# Substitutions in a nanobody against an HxlR family regulator

The target was an HxlR family transcriptional regulator from Bacteroidota.

Target sequence: MKELKSSCPINQYLEVFGDKWTLLIIRDIMFDGKRYFNEIRESDEKIASNILTDRLNKLEESGIVIKTKDAKHKQKNIYTLTQTGINLMPIMIAMSLWSLNHRKVSEKDRAHVSELVKGGKELQDKMSAVLLKEYEAISKK

Starting nanobody, numbered sequentially along the chain: QLQLVESGGGLVQAGGSMRLSCAASRNTENIWVGWHRQAPGKQRELVAKIYLDRTNYADSVKGRFTISRDNTKNTVYLQMNSLKVEDTAVYYCAAGPWSSSWDYWGQGTQVTVSS

Modelled complex:
């Protein structure tokens, strides 16, 4: 049984996402089209395999990610976001915008985040719909 | 790993049309897919790219080339009309995140435009 420090909504969030890696994994799946363990491991931050394994397991246990066998490659798993995971999209964008305003961000990354913000709710809804359609297709066996 | 396979290349007369296909091993709607080309002795150049309903084209092909996708087949197309000898190149399908970073590449398909 998992015990919480408090019921505070911010603390509830930190119990799931309060480390350096978990939201980067979400970024890779949500925005970068990554679905396989090795794709996520090869991201710029170079997350160690044992950490990636642990964080993916916790995301699955929390109902944010689902792991399914690849029908074409039975030794590989596909990781996709559930609706609960997709609902993080506005938070991920807001967090990125904060970084544009308060931290050093490369021109490439600034352009990327600016495009997401400029697209607004209409873009977010289209991206969310594609992610949900993918989840529904994979989880329906 | 995402796999990309091009098809549809070949020989075509100037003024003609040709459609290239890029079949992906999974859905690519949430990632950039782009067609690049490399003529003999030239650097590889981006020709067209697509993300969701957003497209972008090199100036040299605007009005003649159209990038599109069929999500039911996980396939991105490049329709090439009014072909010129200068369009002769190996055409590559590539995919990557929201930047100009192209992490996945196909093997390429030859397009030859004869006068």
């Amino acid at each position: 049984m998992k015990e919480l420090k408090s019921s505070c909504p911010i603390n509830q969030y930190l119990e799931v996402f309060g480390d350096k890696w978990t939201l980067l994994i979400i970024r890779d799946i949500m925005f970068d089209g990554k679905r396989y363990f090795n794709e996520i491991r090869e991201s710029d931050e170079k997350i160690a395999s044992n950490i990636l394994t642990d964080r993916l397991n916790k995301l699955e246990e929390s109902g944010i990610v689902i792991k399914t066998k690849d029908a074409k490659h039975k030794q590989k798993n596909i990781y996709t976001l559930t609706q609960t995971g997709i609902n993080l999209m506005p938070i991920m964008i807001a967090m990125s915008l904060w970084s544009l305003n308060h931290r050093k961000v490369s021109e490439k990354d600034r352009a990327h985040v600016s495009e997401l913000v400029k697209g607004g709710k209409e873009l977010q809804d289209k991206m969310s719909a594609v992610l949900l359609k993918e989840y529904e297709a994979i989880s329906k066996k | 790993q995402l796999q990309l396979v091009e098809s549809g290349g070949g020989l075509v007369q100037a003024g003609g049309s040709m459609r290239l296909s890029c079949a992906a091993s999974r859905n690519t709607e949430n990632i950039w897919v782009g067609w690049h080309r490399q003529a003999p002795g030239k650097q590889r150049e981006l020709v067209a790219k697509i993300y969701l309903d957003r497209t972008n084209y090199a100036d040299s092909v605007k009005g003649r080339f159209t990038i599109s996708r069929d999500n039911t087949k996980n396939t991105v197309y490049l329709q090439m009309n009014s072909l010129k000898v200068e369009d002769t190149a190996v055409y590559y399908c590539a995919a990557g995140p929201w930047s100009s970073s192209w992490d996945y590449w196909g093997q390429g398909t030859q397009v030859t435009v004869s006068s």

All structures and outcomes here were computed, and none was confirmed by experiment.

## Trial 1: tryptophan 32 to histidine, tryptophan 102 to lysine

This pair outperformed the starting design in silico and became the current lead. In CDR1, His32 hydrogen-bonded to target Glu115, which the tryptophan had only grazed. In CDR3, Lys102 brushed target Lys108, whereas Trp102 had no steady partner. CDR2 also gained packing against target Leu123 and Met127. Neither substitution could be credited alone.

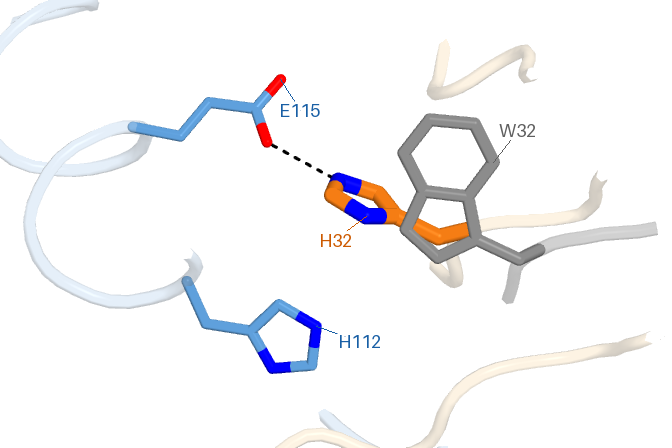
Tryptophan 32 to histidine, with the old side chain gray, the new one orange, and target His112 and Glu115 blue. These views use one predicted model apiece and draw its polar contacts as dashes; the text follows the consensus of the predictions, so the two can differ.

## Trial 2: asparagine 30 to aspartate, histidine 32 to tryptophan

Predicted affinity fell, and both CDR1 substitutions were dropped. Asn30 had rested against target Met127 and Val130; Asp30 formed a salt bridge with target Arg35 but approached Glu134, a possible source of repulsion. Trp32 replaced the hydrogen bond to target Glu115 with packing.

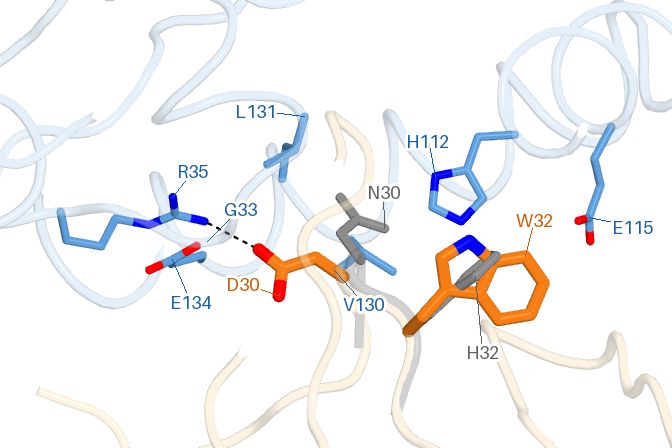
Asparagine 30 to aspartate and histidine 32 to tryptophan, with target Arg35, Glu115 and Glu134.

## Trial 3: aspartate 53 to threonine

This CDR2 substitution was predicted to be tolerated, without displacing the current lead. A salt bridge to target Lys126 became a hydrogen bond, suggesting that a neutral polar partner sufficed.

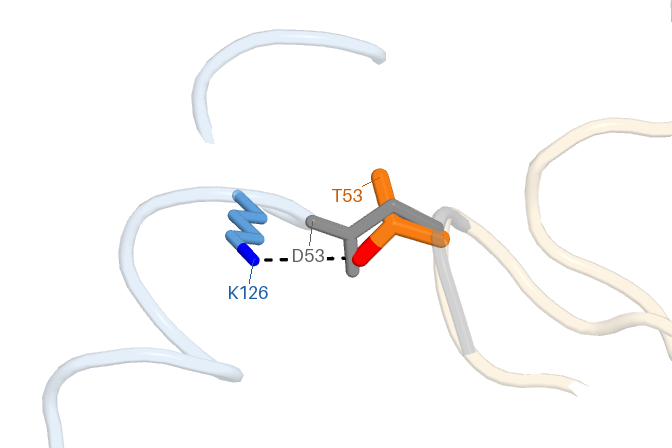
Aspartate 53 to threonine beside target Lys126.

## Trial 4: serine 99 to aspartate, serine 101 to alanine

The pair was predicted to weaken binding and was discarded. In CDR3, Ser99 had hydrogen-bonded to target Asp32, and Ser101 to target Asp44. Neither replacement held a steady contact, and the nanobody shifted. Those carboxylates probably favored hydroxyl donors, which neither aspartate nor alanine supplies.

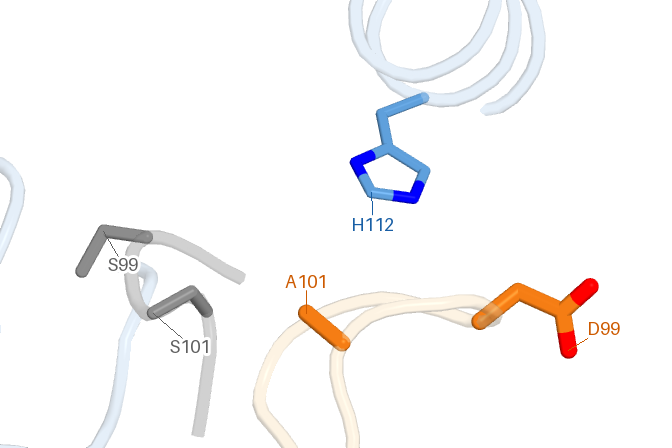
Serine 99 to aspartate and serine 101 to alanine, with target His112 and the old binder overlaid on the new pose.

## Trial 5: isoleucine 31 to arginine

Predicted affinity was essentially unchanged, so isoleucine stayed. Both CDR1 side chains lay against target Asp32, and arginine added a hydrogen bond to its backbone. The cost of ordering a long, flexible side chain may have offset that bond.

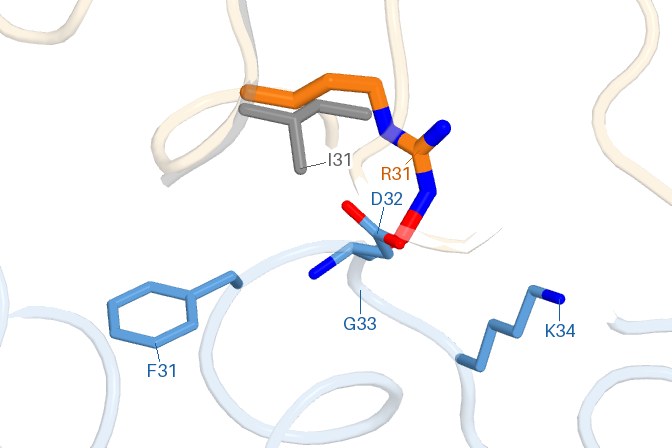
Isoleucine 31 to arginine beside target Phe31, Asp32, Gly33 and Lys34.

## Trial 6: isoleucine 31 to leucine

Predicted affinity rose, and Leu31 joined the current lead. It leaned on target Asp32 just as isoleucine had, so the contacts did not explain the gain.

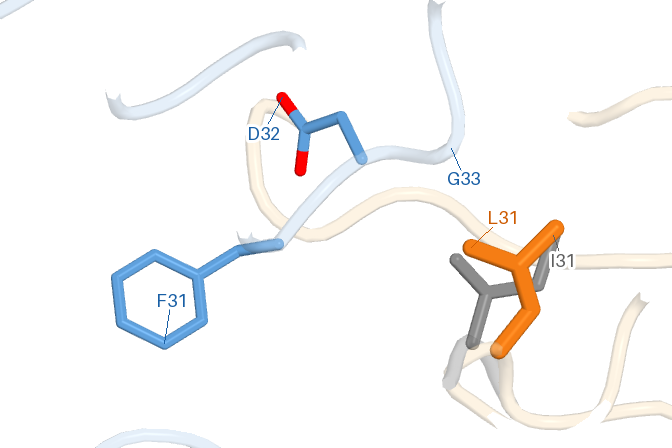
Isoleucine 31 to leucine beside target Phe31, Asp32 and Gly33.

## Trial 7: aspartate 53 to proline, arginine 54 to glutamate

This CDR2 pair underperformed in silico and was set aside. Pro53 still touched target Lys126 but could not form the salt bridge. Glu54 lost arginine's packing against target Leu123 and its salt bridge to Glu115, whose negative charge plausibly disfavored another carboxylate.

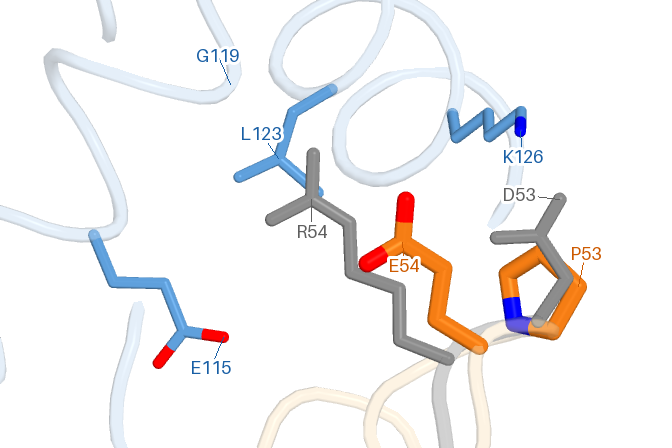
Aspartate 53 to proline and arginine 54 to glutamate, with target Glu115, Leu123 and Lys126.

## Trial 8: glutamate 29 to isoleucine, serine 100 to tyrosine

Predicted affinity was far lower, and the current lead stood. In CDR1, Ile29 preserved the contact with target Val130. In CDR3, Ser100 had skimmed target Lys108, while Tyr100 found no steady partner. Binder His32 and Tyr51 lost contacts with target Glu115, and binder Arg54 approached the like-charged target Lys126, suggesting wider disruption.

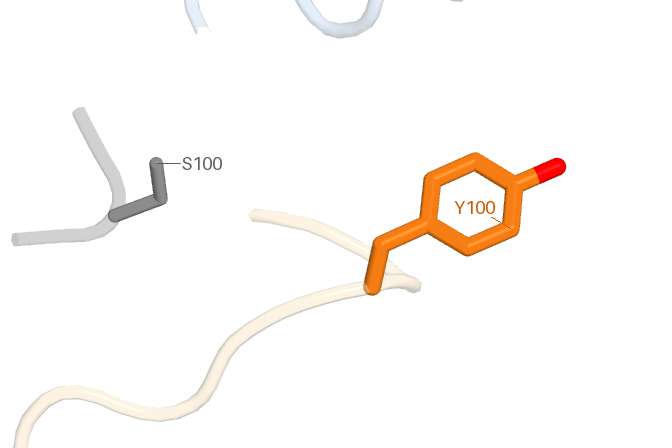
Serine 100 to tyrosine, with the old binder overlaid on the new pose and no target residue near enough to draw.

## Trial 9: asparagine 27 to tyrosine, serine 100 to glycine

Together these were predicted to be severely damaging, and neither was kept. Tyr27 in CDR1 settled against target Val130 and Glu134, where asparagine had hardly reached Val130. Gly100 only grazed target Asp44 and Asp109. Binder Ser101 lost its bond to target Asp44, perhaps because glycine loosened CDR3, and contacts with target Glu115 were lost again.

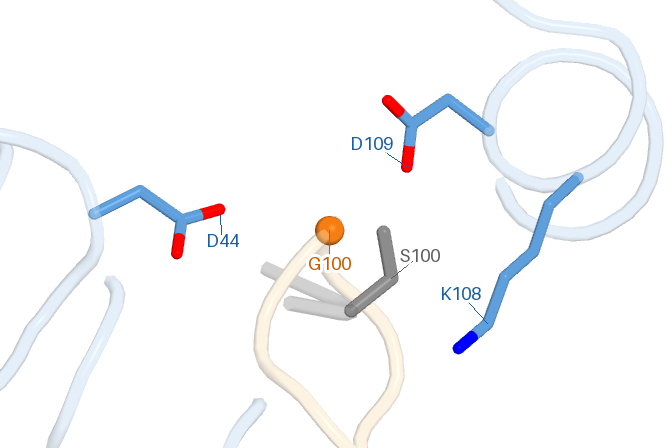
Serine 100 to glycine near target Asp44, Lys108 and Asp109.

## Trial 10: asparagine 27 to phenylalanine, arginine 54 to proline

The variant underperformed the current lead in silico and was dropped. Phe27 gained packing against target Val130 and Glu134, but Pro54 gave up arginine's contacts with target Glu115 and Leu123. Either the added ring or proline's restricted backbone could have been responsible.

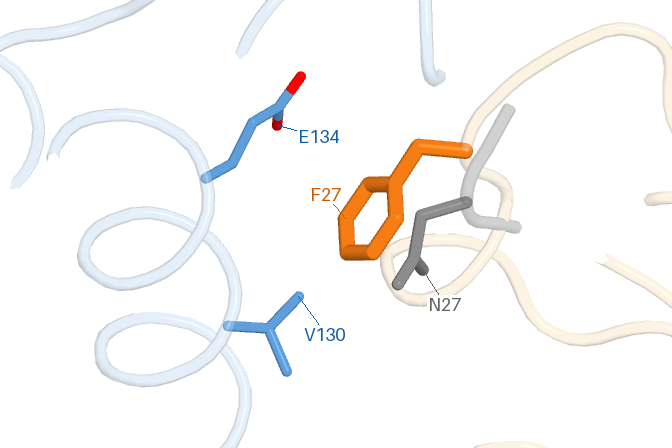
Asparagine 27 to phenylalanine beside target Val130 and Glu134.

## Trial 11: tyrosine 51 to tryptophan, serine 99 to glycine

Predicted affinity held level, and neither substitution was adopted. In CDR2, the larger Trp51 added target Leu116 and Met127 to tyrosine's contacts with Glu115 and Leu123. Gly99 kept only the backbone hydrogen bond to target Asp32, and binder Arg54 lost its salt bridge. Gains and losses may have cancelled.

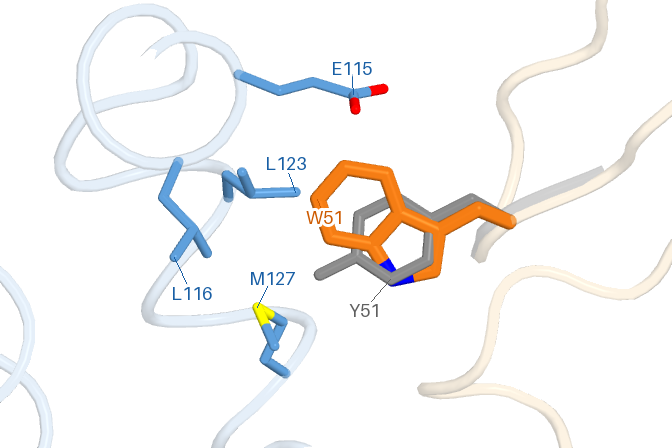
Tyrosine 51 to tryptophan among target Glu115, Leu116, Leu123 and Met127.

## Trial 12: serine 101 to tyrosine

This substitution was predicted to weaken binding, so serine remained. Tyr101 traded the hydrogen bond to target Asp44 for packing against Lys108 and a backbone bond to Asp109. Binder Tyr51, Arg54 and Trp98 also lost contacts, suggesting that the ring fitted only at a cost elsewhere.

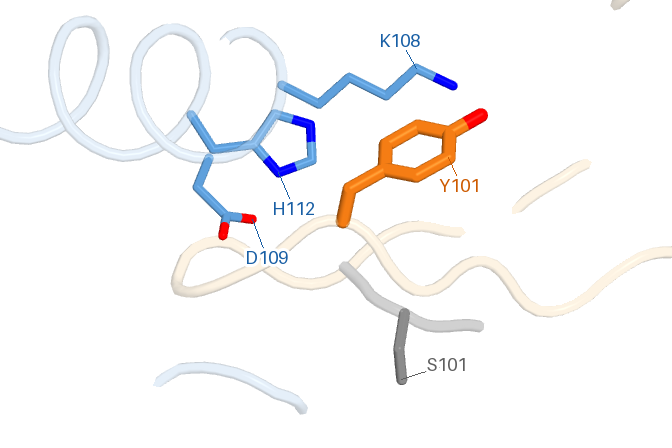
Serine 101 to tyrosine near target Lys108, Asp109 and His112, with the old binder overlaid on the new pose.

## Trial 13: leucine 31 to alanine, tryptophan 98 to leucine

Predicted affinity fell, leaving the current lead in place. Ala31 no longer reached target Asp32. In CDR3, Leu98 retained contact with target Phe31 and His112 but lost Val113 and Leu116. The smaller side chains probably buried less surface.

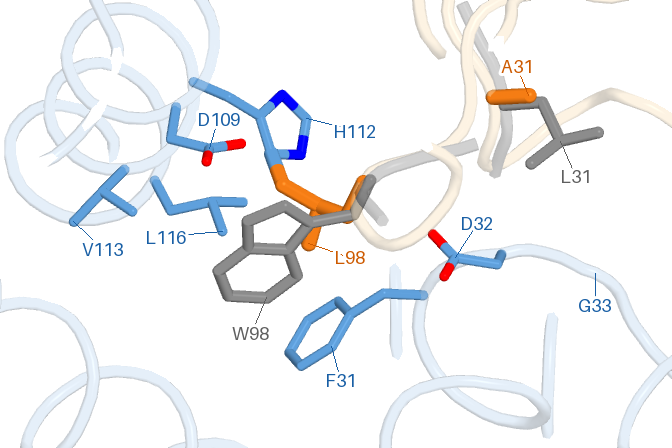
Leucine 31 to alanine and tryptophan 98 to leucine, with target Phe31, Asp32, His112, Val113 and Leu116.

## Trial 14: tyrosine 51 to lysine

Lysine was predicted to be damaging and was not kept. It formed a salt bridge with target Glu115 but lost tyrosine's contact with Leu123, while binder His32 and Arg54 lost their bonds to that glutamate. The new charge pair apparently displaced existing interactions.

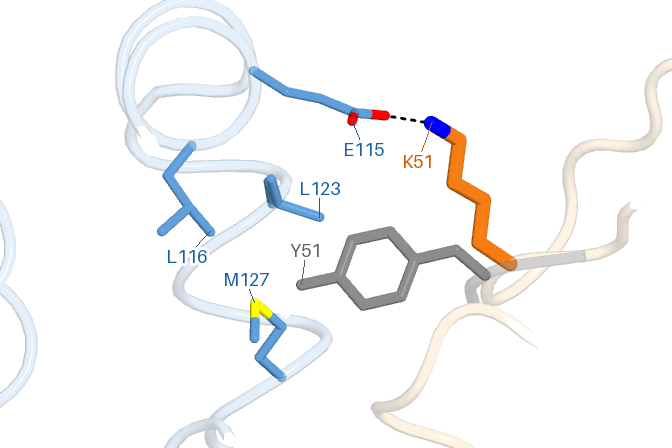
Tyrosine 51 to lysine among target Glu115, Leu116, Leu123 and Met127.

## Trial 15: arginine 26 to asparagine, serine 100 to tyrosine

Predicted affinity was lower, and the pair was discarded. In CDR1, Arg26 had bonded to the backbone of target Gly33 and paired with Glu39; the shorter, neutral asparagine scarcely reached either. Tyr100 met target Arg27, but binder Ser101 lost its bond to target Asp44.

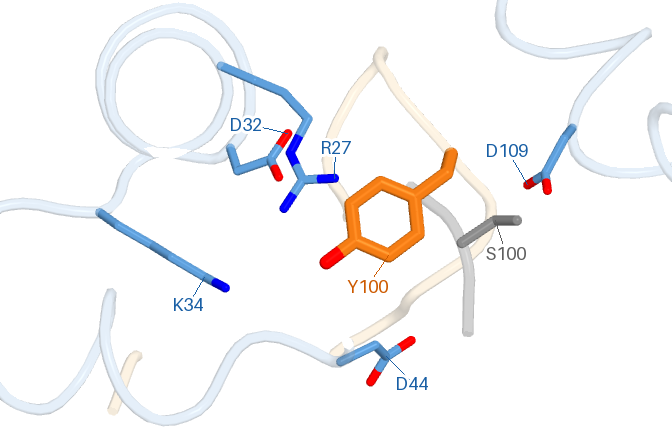
Serine 100 to tyrosine near target Arg27, Asp32 and Asp44, with the old binder overlaid on the new pose.

## Trial 16: glutamate 29 to aspartate, tyrosine 51 to leucine

The pair was predicted to be advantageous and entered the current lead. Asp29 stayed against target Val130, while Leu51 touched target Glu115 and Leu123 more lightly than tyrosine had. Binder Trp98 gained contact with target Met127, possibly because leucine left more room. Binder Arg54 lost its salt bridge to target Glu115, which therefore seemed dispensable.

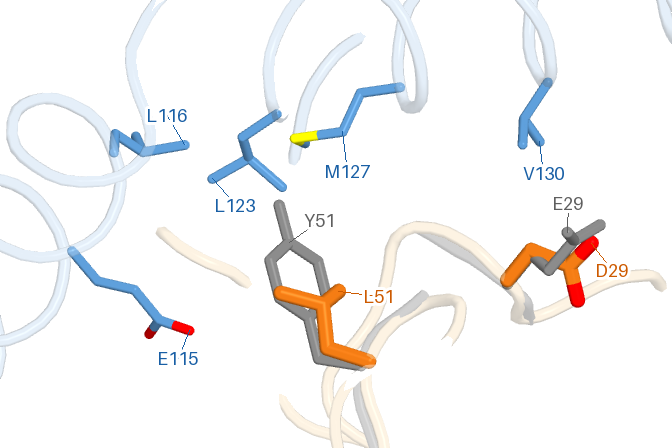
Glutamate 29 to aspartate and tyrosine 51 to leucine, with target Glu115, Leu123, Met127 and Val130.

## Trial 17: tryptophan 98 to valine

Valine underperformed in silico, so tryptophan stayed. Val98 still touched target Phe31, Leu116 and Met127, but lost His112, Glu115 and the backbone hydrogen bonds made by Trp98. Neighboring Ser99 also let go of target Asp32, suggesting that the large indole helped seat the loop.

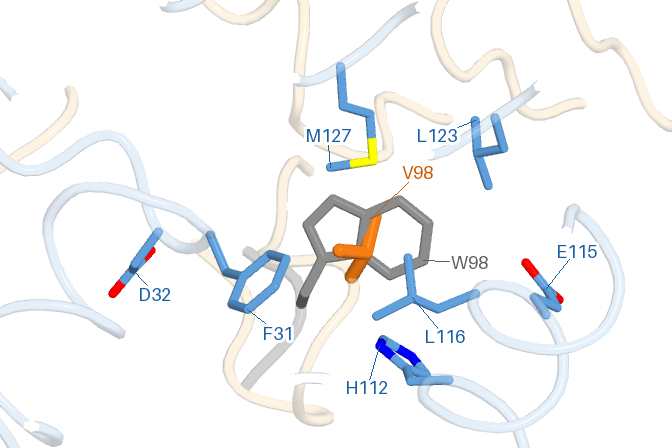
Tryptophan 98 to valine among target Phe31, His112, Glu115, Leu116 and Met127.

## Trial 18: histidine 32 to tryptophan

This reversion was predicted to strengthen binding and was kept. Packing replaced the hydrogen bond to target Glu115, and the pose shifted: framework Gln1 gained a backbone bond to target Glu42, while binder Arg26 lost its salt bridge and bonded to the backbone of target Asp32. The loss in trial 2 may therefore have reflected the accompanying Asp30 or the earlier sequence background.

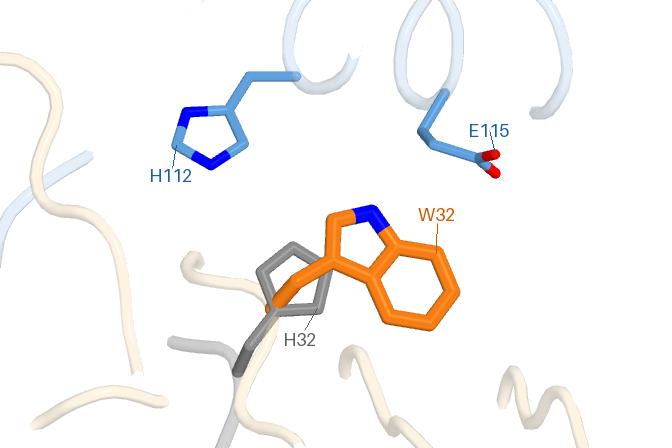
Histidine 32 to tryptophan beside target His112 and Glu115.

## The final design

The trial 18 design was the best overall, with far higher predicted affinity than the start and a confidently modelled interface. It carried glutamate 29 to aspartate, isoleucine 31 to leucine, tyrosine 51 to leucine and tryptophan 102 to lysine.

Final sequence: QLQLVESGGGLVQAGGSMRLSCAASRNTDNLWVGWHRQAPGKQRELVAKILLDRTNYADSVKGRFTISRDNTKNTVYLQMNSLKVEDTAVYYCAAGPWSSSKDYWGQGTQVTVSS

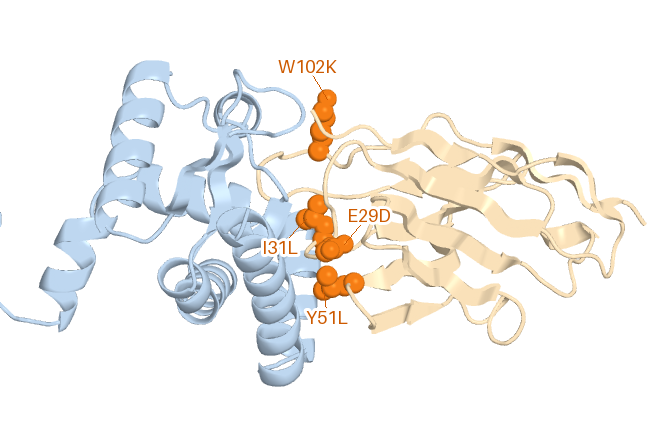
The final complex, with the target pale blue, the binder pale orange and side chains that differ from the start as orange spheres.

## What this target wants from a binder

The predictions favored tryptophan at binder position 98, against target Phe31 and Leu116, followed by small serines at 99 to 101 that hydrogen-bonded to target Asp32, Lys108 and Asp44. In CDR1, they favored leucine at 31 against target Phe31 and Asp32 and, in the final background, tryptophan at 32 against target Glu115. In CDR2, leucines at 51 and 52 covered the hydrophobic target residues Leu123 and Met127, while aspartate or threonine at 53 suited target Lys126.

The predictions disfavored shrinking binder Trp98, or placing tyrosine at 101 or lysine at 51. Aromatics at 27, aspartate at 30 or 99, and replacements of binder Arg26, Arg54 or Ser100 also fared poorly, though they were tried only in pairs. A new salt bridge or hydrogen bond was not by itself a reliable sign of higher predicted affinity.